User: What surface does this nanobody have to cover on the uncharacterized yeast protein YDL144C?

Target: MSRILVIGAGGVGVITALSLWLKKESDVSLVVRSDYDRVLKHGYTIESCDYGRLEGWRPHHIYSSVEDAASAADNQGYNYIVVTTKNIIDGPVNSRVSNIIRPVLEKNKELHGPQLTTHILLVQNGIDIEKEIWAEFPREQYRYTVLSGIQLIGSTKIGSGHISQVGQDHLSCGAFDPQDAAAIQAANDFVRMYSNEGQNFVEFDPRVRYSRWKKLLYNAAINTSTALVGLDVPRCLEFGVNKKSTEIEVFHPAMREIIAIAASEGIIIEEEFITMFTEITRKKVFKPSMCVDCEKGQLMELEVILGNPIRIAKRNGVATPTLSILYNLLVLVQAKLKERKGLLKFDEKTATLVDE

Starting nanobody: QLQLVESGGGLVQAGGSLRLSCTASGSTYAMGWFRQGPGKEREFVASISYSGGSTWYADSVKGRFTISRDNAKNTLYLQMNSLKSEDTAVYYCAAPDYYEGWSFDYWGKGTRVTVSS

Predicted structure:
């Protein structure tokens, strides 16, 4: 029975843990930070379009921190670490994925040495998100694989210990390194462990880099634009000059720039996807996830969605006029959010940042 | 290139049954059936997970149609019972491009089903 640690207890993380738990093939642990005491006492209330209504639900184990999960007396090592947190690489250093998972990797190594390969599944948006893991954990010292999870799900924490899932769970899981046979096997094994026949959609992804660059057309053009202006997609499209300028002057140019950057990395994305991604939410009155995060006053995944592709473009000599404007304006929005959270301080007497 | 070939369509009287088949030229993940009636848009009928254990149906066919698959033969089936004149349509087999997410991007040419009253 695989031992799985799910890190992040938002809407995605809780449903991920539930799906694994329902299959009855995994020992499921969940890190539940601020909600820990409430969930320990009362469990979760879950209203799921896939799994129905559950009351008082808990996975096999819950912990208040990753450190507690790693140091638990009954910890026999985790086969999978499933990271469902927002990836805010410009946020506090302890929020970096490498720092979040380090206690578990060290404990697995202490318990098993080279006998346990740890499978790190990143269920997070963006590109180049795996590179931090490779840089921080040299393979001569650690035995691990890095897996990609692209999840489309409408699941939200609507209160302490209360999860509402209104969008069906769709997961694509694959290996970041397509030549890593252990990673490919682990991804296929996870697809089997996650699948709940009749209740969710889960598939193996043999081309993780392509899939992430393709999804970035939507994230880098639409998530970013809606977050900047605080509007749902239909309003963005209808409010444009002649009801056309948003798609013609913002969405489509941003998407073409992503396609050009991907091509400079050897990844060919068909231009027909520009139209497809523009249209899939044209008539759906909802706000994409980055817009929602911004409205909740939460930091955005700005660097992995815009910063990383722009840095690749600069390295490869690809022009990004549309993406660069979106990025630099959103950097200001992110700074405003950081200031509100006490992560950034502006000295109004000197008109400078304090941390110089 | 994945190819999907439907068969089993034909003329049937109301209340009758037909079984549609779709053979795929290679491995697939989830698969589905869609249909397009005269003067109507293409609409979802049913879909099935890779393992065959998860199925979804449009409300208009629940309880009458059963989707199944045989992965050893790369074949998808639709058992259609208690057929109604409203079921008259061209039925299409579809598979997702898993490089494209889960949207159904591969389509067969369709097989015609006509239900006479």
């Amino acid at each position: 029975m695989s031992r799985i640690l799910v890190i992040g207890a938002g809407g995605v993380g809780v449903i991920t843990a539930l799906s694994l738990w329902l299959k009855k093939e995994s020992d499921v642990s969940l890190v539940v930070r601020s909600d820990y005491d409430r969930v320990l006492k009362h469990g979760y209330t879950i209203e799921s379009c896939d799994y129905g209504r559950l009351e008082g639900w808990r996975p096999h184990h819950i912990y208040s921190s990753v450190e507690d999960a790693a140091s638990a007396a009954d910890n026999q090592g985790y086969n999978y670490i499933v990271v469902t947190t927002k990836n805010i690489i410009d946020g506090p250093v302890n929020s970096r994925v490498s720092n979040i998972i380090r206690p578990v990797l060290e404990k697995n190594k202490e318990l098993h040495g080279p006998q346990l390969t740890t499978h790190i599944l990143l269920v997070q948006n963006g590109i180049d998100i795996e590179k931090e893991i490779w840089a921080e954990f040299p393979r001569e010292q650690y035995r691990y694989t890095v897996l990609s999870g692209i999840q489309l799900i409408g699941s939200t924490k609507i209160g302490s210990g209360h999860i509402s899932q209104v969008g069906q769970d769709h997961l694509s899981c694959g290996a970041f390194d397509p030549q890593d046979a252990a990673a490919i096997q682990a991804a296929n094994d996870f697809v089997r462990m996650y699948s709940n026949e009749g209740q969710n959609f889960v598939e193996f992804d043999p081309r993780v880099r392509y899939s992430r660059w393709k999804k970035l057309l939507y994230n880098a053009a639409i998530n970013t634009s809606t977050a900047l202006v605080g509007l749902d997609v239909p309003r963005c499209l209808e409010f444009g000059v002649n009801k056309k300028s948003t798609e013609i002057e913002v969405f489509h140019p941003a998407m073409r720039e992503i396609i050009a950057i991907a091509a400079s990395e050897g990844i060919i994305i068909e231009e027909e996807f520009i139209t497809m991604f523009t249209e899939i939410t044209r008539k759906k009155v909802f706000k994409p996830s980055m817009c929602v995060d911004c409205e909740k006053g939460q930091l955005m995944e700005l660097e992995v969605i815009l910063g990383n592709p722009i840095r690749i473009a600069k390295r490869n000599g690809v022009a990004t006029p549309t993406l660069s404007i979106l990025y630099n304006l959103l950097v200001l929005v992110q700074a405003k959010l950081k200031e509100r959270k006490g992560l950034l301080k502006f000295d109004e007497k000197t008109a400078t940042l304090v941390d110089e | 290139q994945l190819q999907l070939v439907e068969s089993g369509g034909g003329l049937v009287q109301a209340g009758g049954s037909l079984r549609l088949s779709c053979t795929a030229s290679g491995s697939t993940y989830a698969m589905g059936w869609f249909r397009q009636g005269p003067g109507k848009e293409r609409e979802f009928v049913a879909s099935i997970s890779y393992s065959g254990g998860s199925t979804w149906y449009a409300d208009s066919v629940k309880g009458r149609f059963t989707i199944s698959r045989d992965n050893a033969k790369n074949t998808l089936y639709l058992q259609m019972n208690s057929l109604k004149s409203e079921d008259t349509a061209v039925y299409y087999c579809a598979a997702p491009d898993y490089y494209e997410g889960w949207s159904f991007d591969y389509w067969g040419k369709g097989t015609r089903v006509t239900v006479s009253s």

Model: The patch considered here combines helices and loops, with both charged and nonpolar side chains. All structures and binding changes are computed predictions, not observations. The starting design, our first incumbent, has no reliable pose on the target.

User: Does the first trial, W56→Y + S103→D, improve binding?

Model: No, predicted binding is equally poor. A smaller aromatic and an added negative charge leave the binder without a settled position.

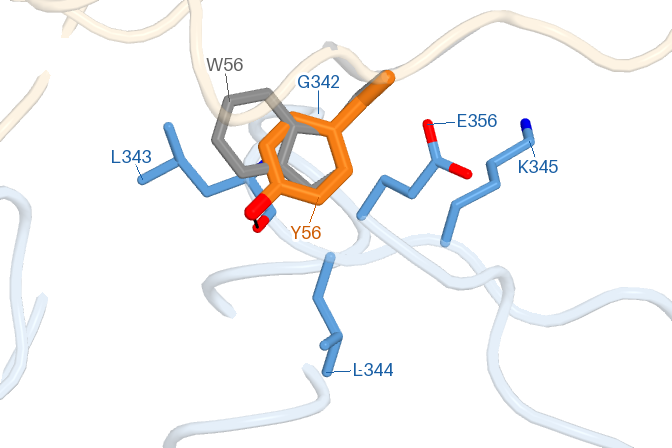
W56→Y near target L343, L344 and K345, with the old binder laid onto the new pose (old side chain gray, new orange, target residues blue). In every panel, a dashed line is a polar contact in that particular model; the text follows the consensus of the predictions, so the two can differ.

User: Would you expect W56→Y + Y98→W to help engagement?

Model: No, modelled engagement seems unaffected. Exchanging these aromatics yields no trustworthy contacts.

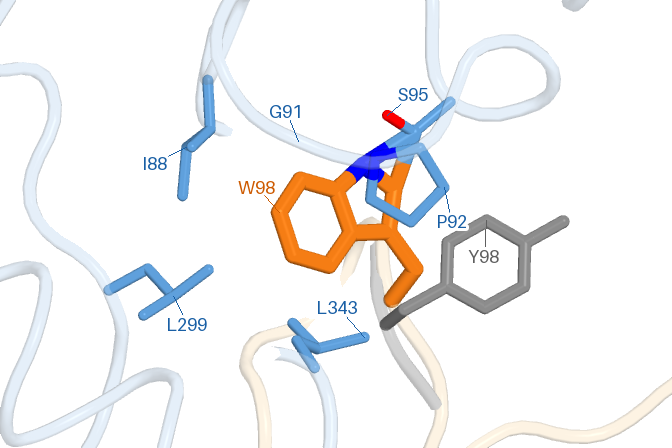
Y98→W near target I88, P92 and L299, with the old binder overlaid on the new pose.

User: Is S47→V + W56→Y a downgrade?

Model: No, it is predicted to be a lateral move. Position 47 becomes nonpolar, but the placement stays uncertain.

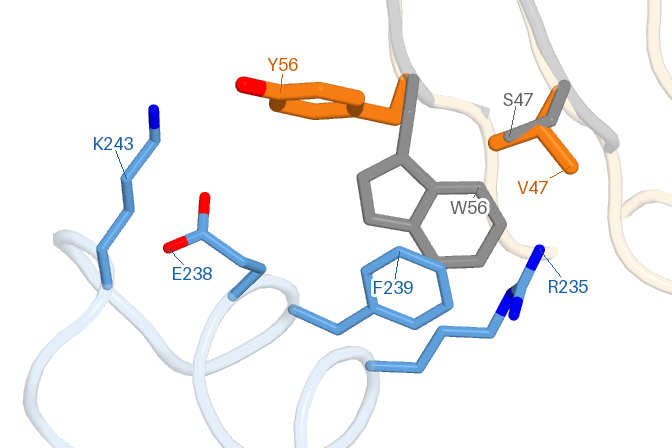
S47→V + W56→Y near target R235, E238 and F239, with the old binder overlaid.

User: Does W56→Y + A95→R improve binding?

Model: No, computed binding is neither better nor worse. Adding a long, positive side chain leaves the pose unresolved.

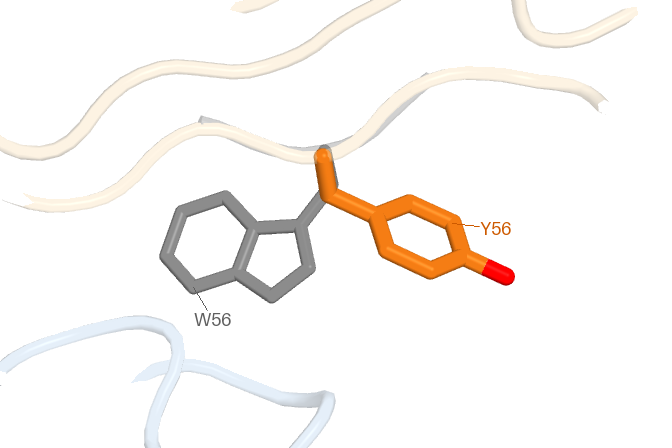
W56→Y with the old binder overlaid and no target residue close enough to draw.

User: Should W56→Y + Y98→F + S103→Y help?

Model: No, predicted engagement is just as poor. These aromatic edits establish no clear interface, so the starting design remains the incumbent.

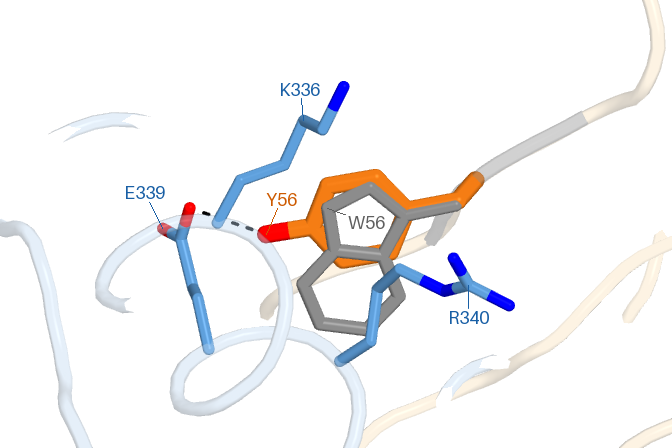
W56→Y near target K336, E339 and R340, with the old binder overlaid.

User: Is S47→V + S54→K + A58→V + P96→R a downgrade?

Model: No, it is a large predicted upgrade and becomes the incumbent. A defined pose appears, with binder V47 against target A263 and I268, a good nonpolar match. Binder K54 lies along target I268 and forms a salt bridge with E270, despite the target's positive R207 nearby. Binder R96 hydrogen-bonds to the backbone of target E265, while V58 makes no lasting contact. No single edit can take the credit, and V47 is insufficient in its earlier pairing with Y56.

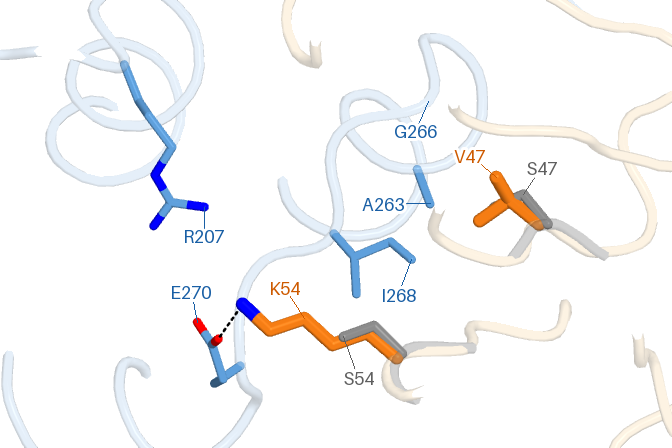
S47→V + S54→K near target R207, A263, I268 and E270, with the old binder overlaid.

User: Does W102→I improve binding?

Model: No, it is a predicted regression and is dropped. Binder W102 rests against target W134, whereas with isoleucine the whole pose becomes uncertain. A short, branched side chain may be unable to reach across this gap.

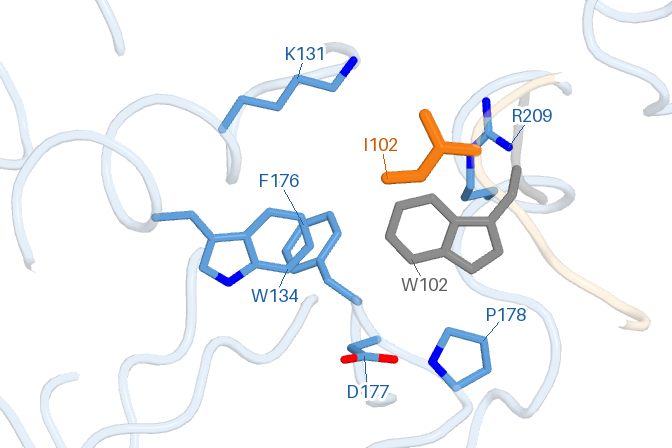
W102→I near target W134, F176 and R209.

User: Would Y50→G + W56→Y + D97→G help engagement?

Model: Yes, it is expected to help greatly, and all three carry forward. Binder Y56 covers target I259, A260 and A263, as tryptophan does. Positions 50 and 97 make no steady contact before or after, while binder E100 gains contact with target R207. The glycines might let the loops settle differently, but the contacts hardly explain so large a gain.

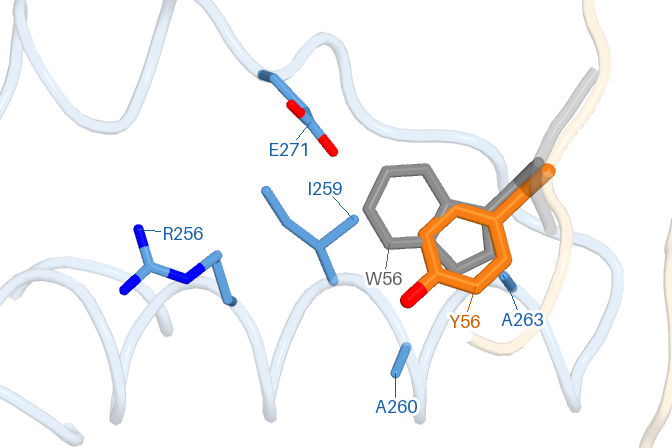
W56→Y near target I259, A260 and A263.

User: Should Y29→E + W102→R count as a downgrade?

Model: No, it is a modelled upgrade and the new incumbent. Binder R102 keeps the backbone hydrogen bond to target R209 but gives up W134. Binder Y99 and E100 lose target R207, and position 29 stays out of steady contact. These losses do not explain the gain, and the two edits' effects are not separated.

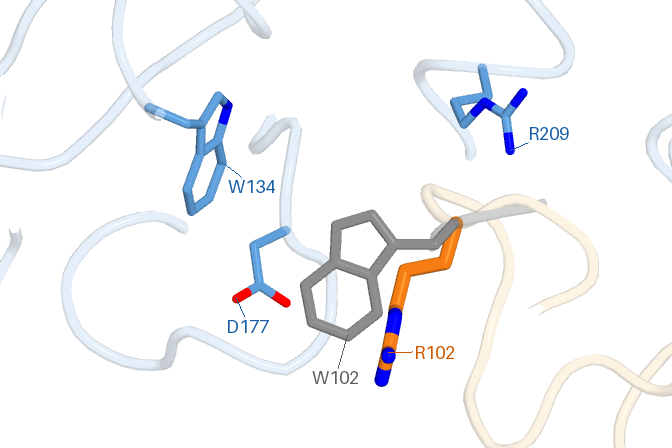
W102→R near target W134, D177 and R209.

User: Is G101→M an improvement?

Model: No, predicted binding regresses, so glycine stays. It only grazes target P178 and R209, while methionine presses against D177 and P178. Other contacts form, but binder Y98 loses target Q179 and binder F104 loses target S264. The added bulk may shift the loop unfavorably.

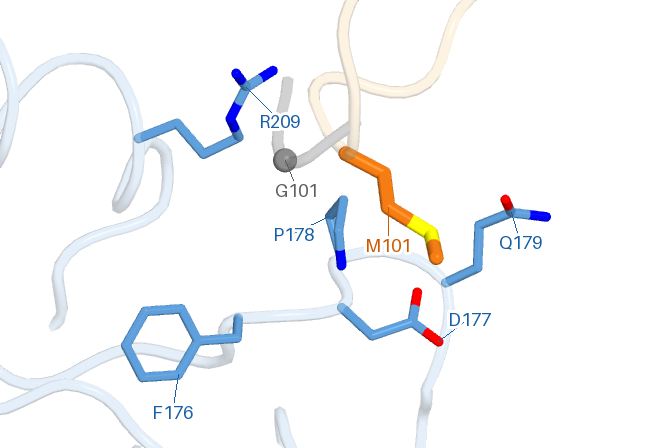
G101→M near target D177, P178 and R209.

User: Would you expect Y99→S + R102→W to help?

Model: No, it probably hinders modelled engagement, and the incumbent stands. Binder S99 brushes target Q179, where Y99 has no stable contact. Binder W102 only skims target R209 and E265, losing the backbone hydrogen bond, and binder Y98 comes away from target Q179. Either edit could be responsible.

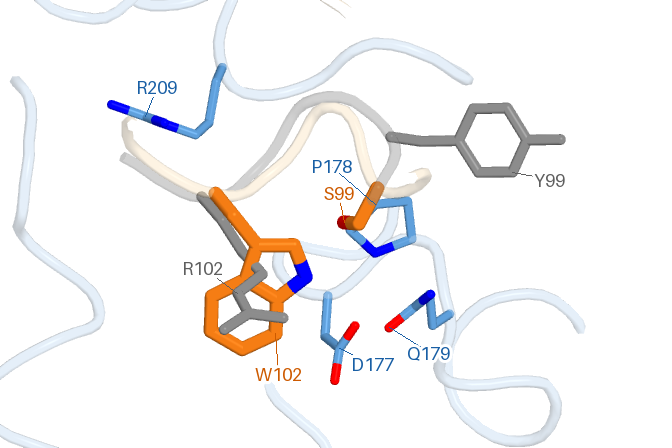
Y99→S + R102→W near target Q179 and R209.

User: Is Y98→S a downgrade?

Model: No, it is a predicted upgrade and is kept. Tyrosine leans on target Q179, whereas serine hardly reaches it. That packing therefore seems dispensable, and a small polar residue may fit this loop more easily.

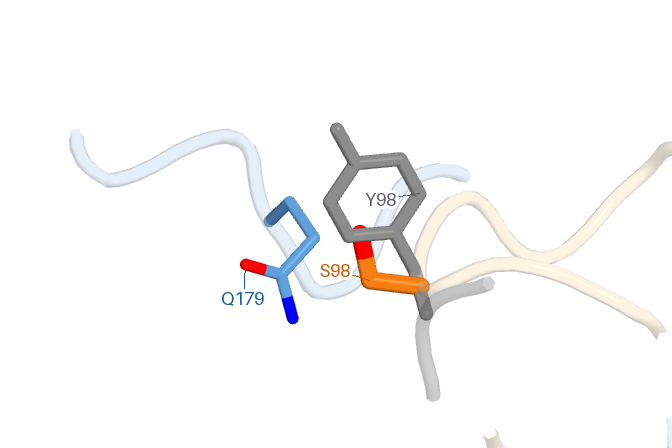
Y98→S near target Q179.

User: Does S98→Y + R102→W improve binding?

Model: No, it is a large computed regression, and neither edit is kept. Binder position 98 grazes target Q179 either way. Binder W102 retains the backbone hydrogen bond and adds packing against target E130, W134, F176 and R209, while binder E43 loses target G317. The contacts do not account for the drop. Undoing Y98→S presumably costs something, and the size of the loss suggests tryptophan does too.

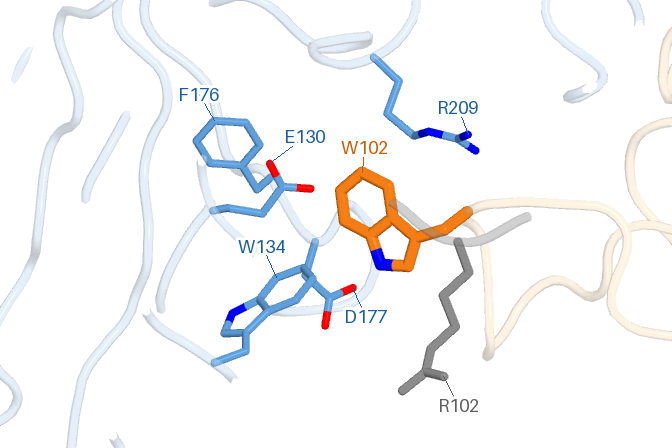
R102→W near target E130, W134, F176 and R209.

User: Would T55→V + Y56→V help engagement?

Model: No, it is expected to hinder it, so the incumbent stays. Binder position 55 loses its light touch on target I268, and V56 keeps target I259 and A263 but misses A260. Among other shifts, binder K62 gains a salt bridge with target E271, and binder R102 loses its bond to target R209. Valine may cover this helix less well than a ring, though neither edit is isolated.

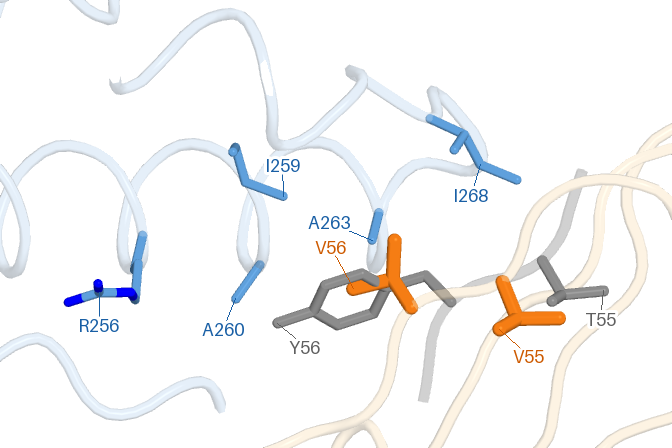
T55→V + Y56→V near target I259, A260, A263 and I268.

User: Which design is best overall?

Model: The incumbent after Y98→S: QLQLVESGGGLVQAGGSLRLSCTASGSTEAMGWFRQGPGKEREFVAVISGSGGKTYYVDSVKGRFTISRDNAKNTLYLQMNSLKSEDTAVYYCAARGSYEGRSFDYWGKGTRVTVSS

It carries Y29→E + S47→V + Y50→G + S54→K + W56→Y + A58→V + P96→R + D97→G + Y98→S + W102→R. It is predicted to bind far better than the start, with a confidently modelled interface.

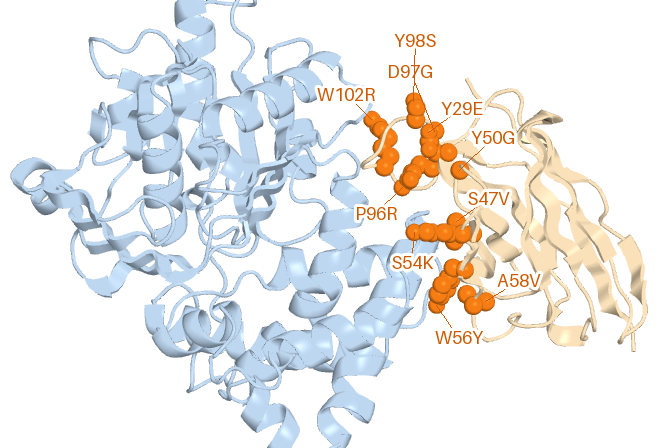
The final complex, with the target pale blue, the binder pale orange and side chains that differ from the start as orange spheres.

User: What does this target want from a binder?

Model: The predictions favor nonpolar cover for target I259, A260, A263 and I268, from a compact valine at binder position 47 and an aromatic at 56. The unedited binder F34, F44 and F104 extend that cover to target S264 through G266, N316 and V318.

They also favor long, positive side chains at binder positions 54, 96 and 102. K54 pairs with target E270, R96 joins binder S103 in hydrogen-bonding to target E265, and R102 bonds through its backbone to target R209.

Small residues are preferred at binder positions 98 and 101, and glycines at 50 and 97 accompany a large gain. The predictions argue against isoleucine at 102, probably against restoring tryptophan there, and against paired valines at 55 and 56. Extra packing from the binder loop spanning 98 to 102 does not by itself improve predicted binding.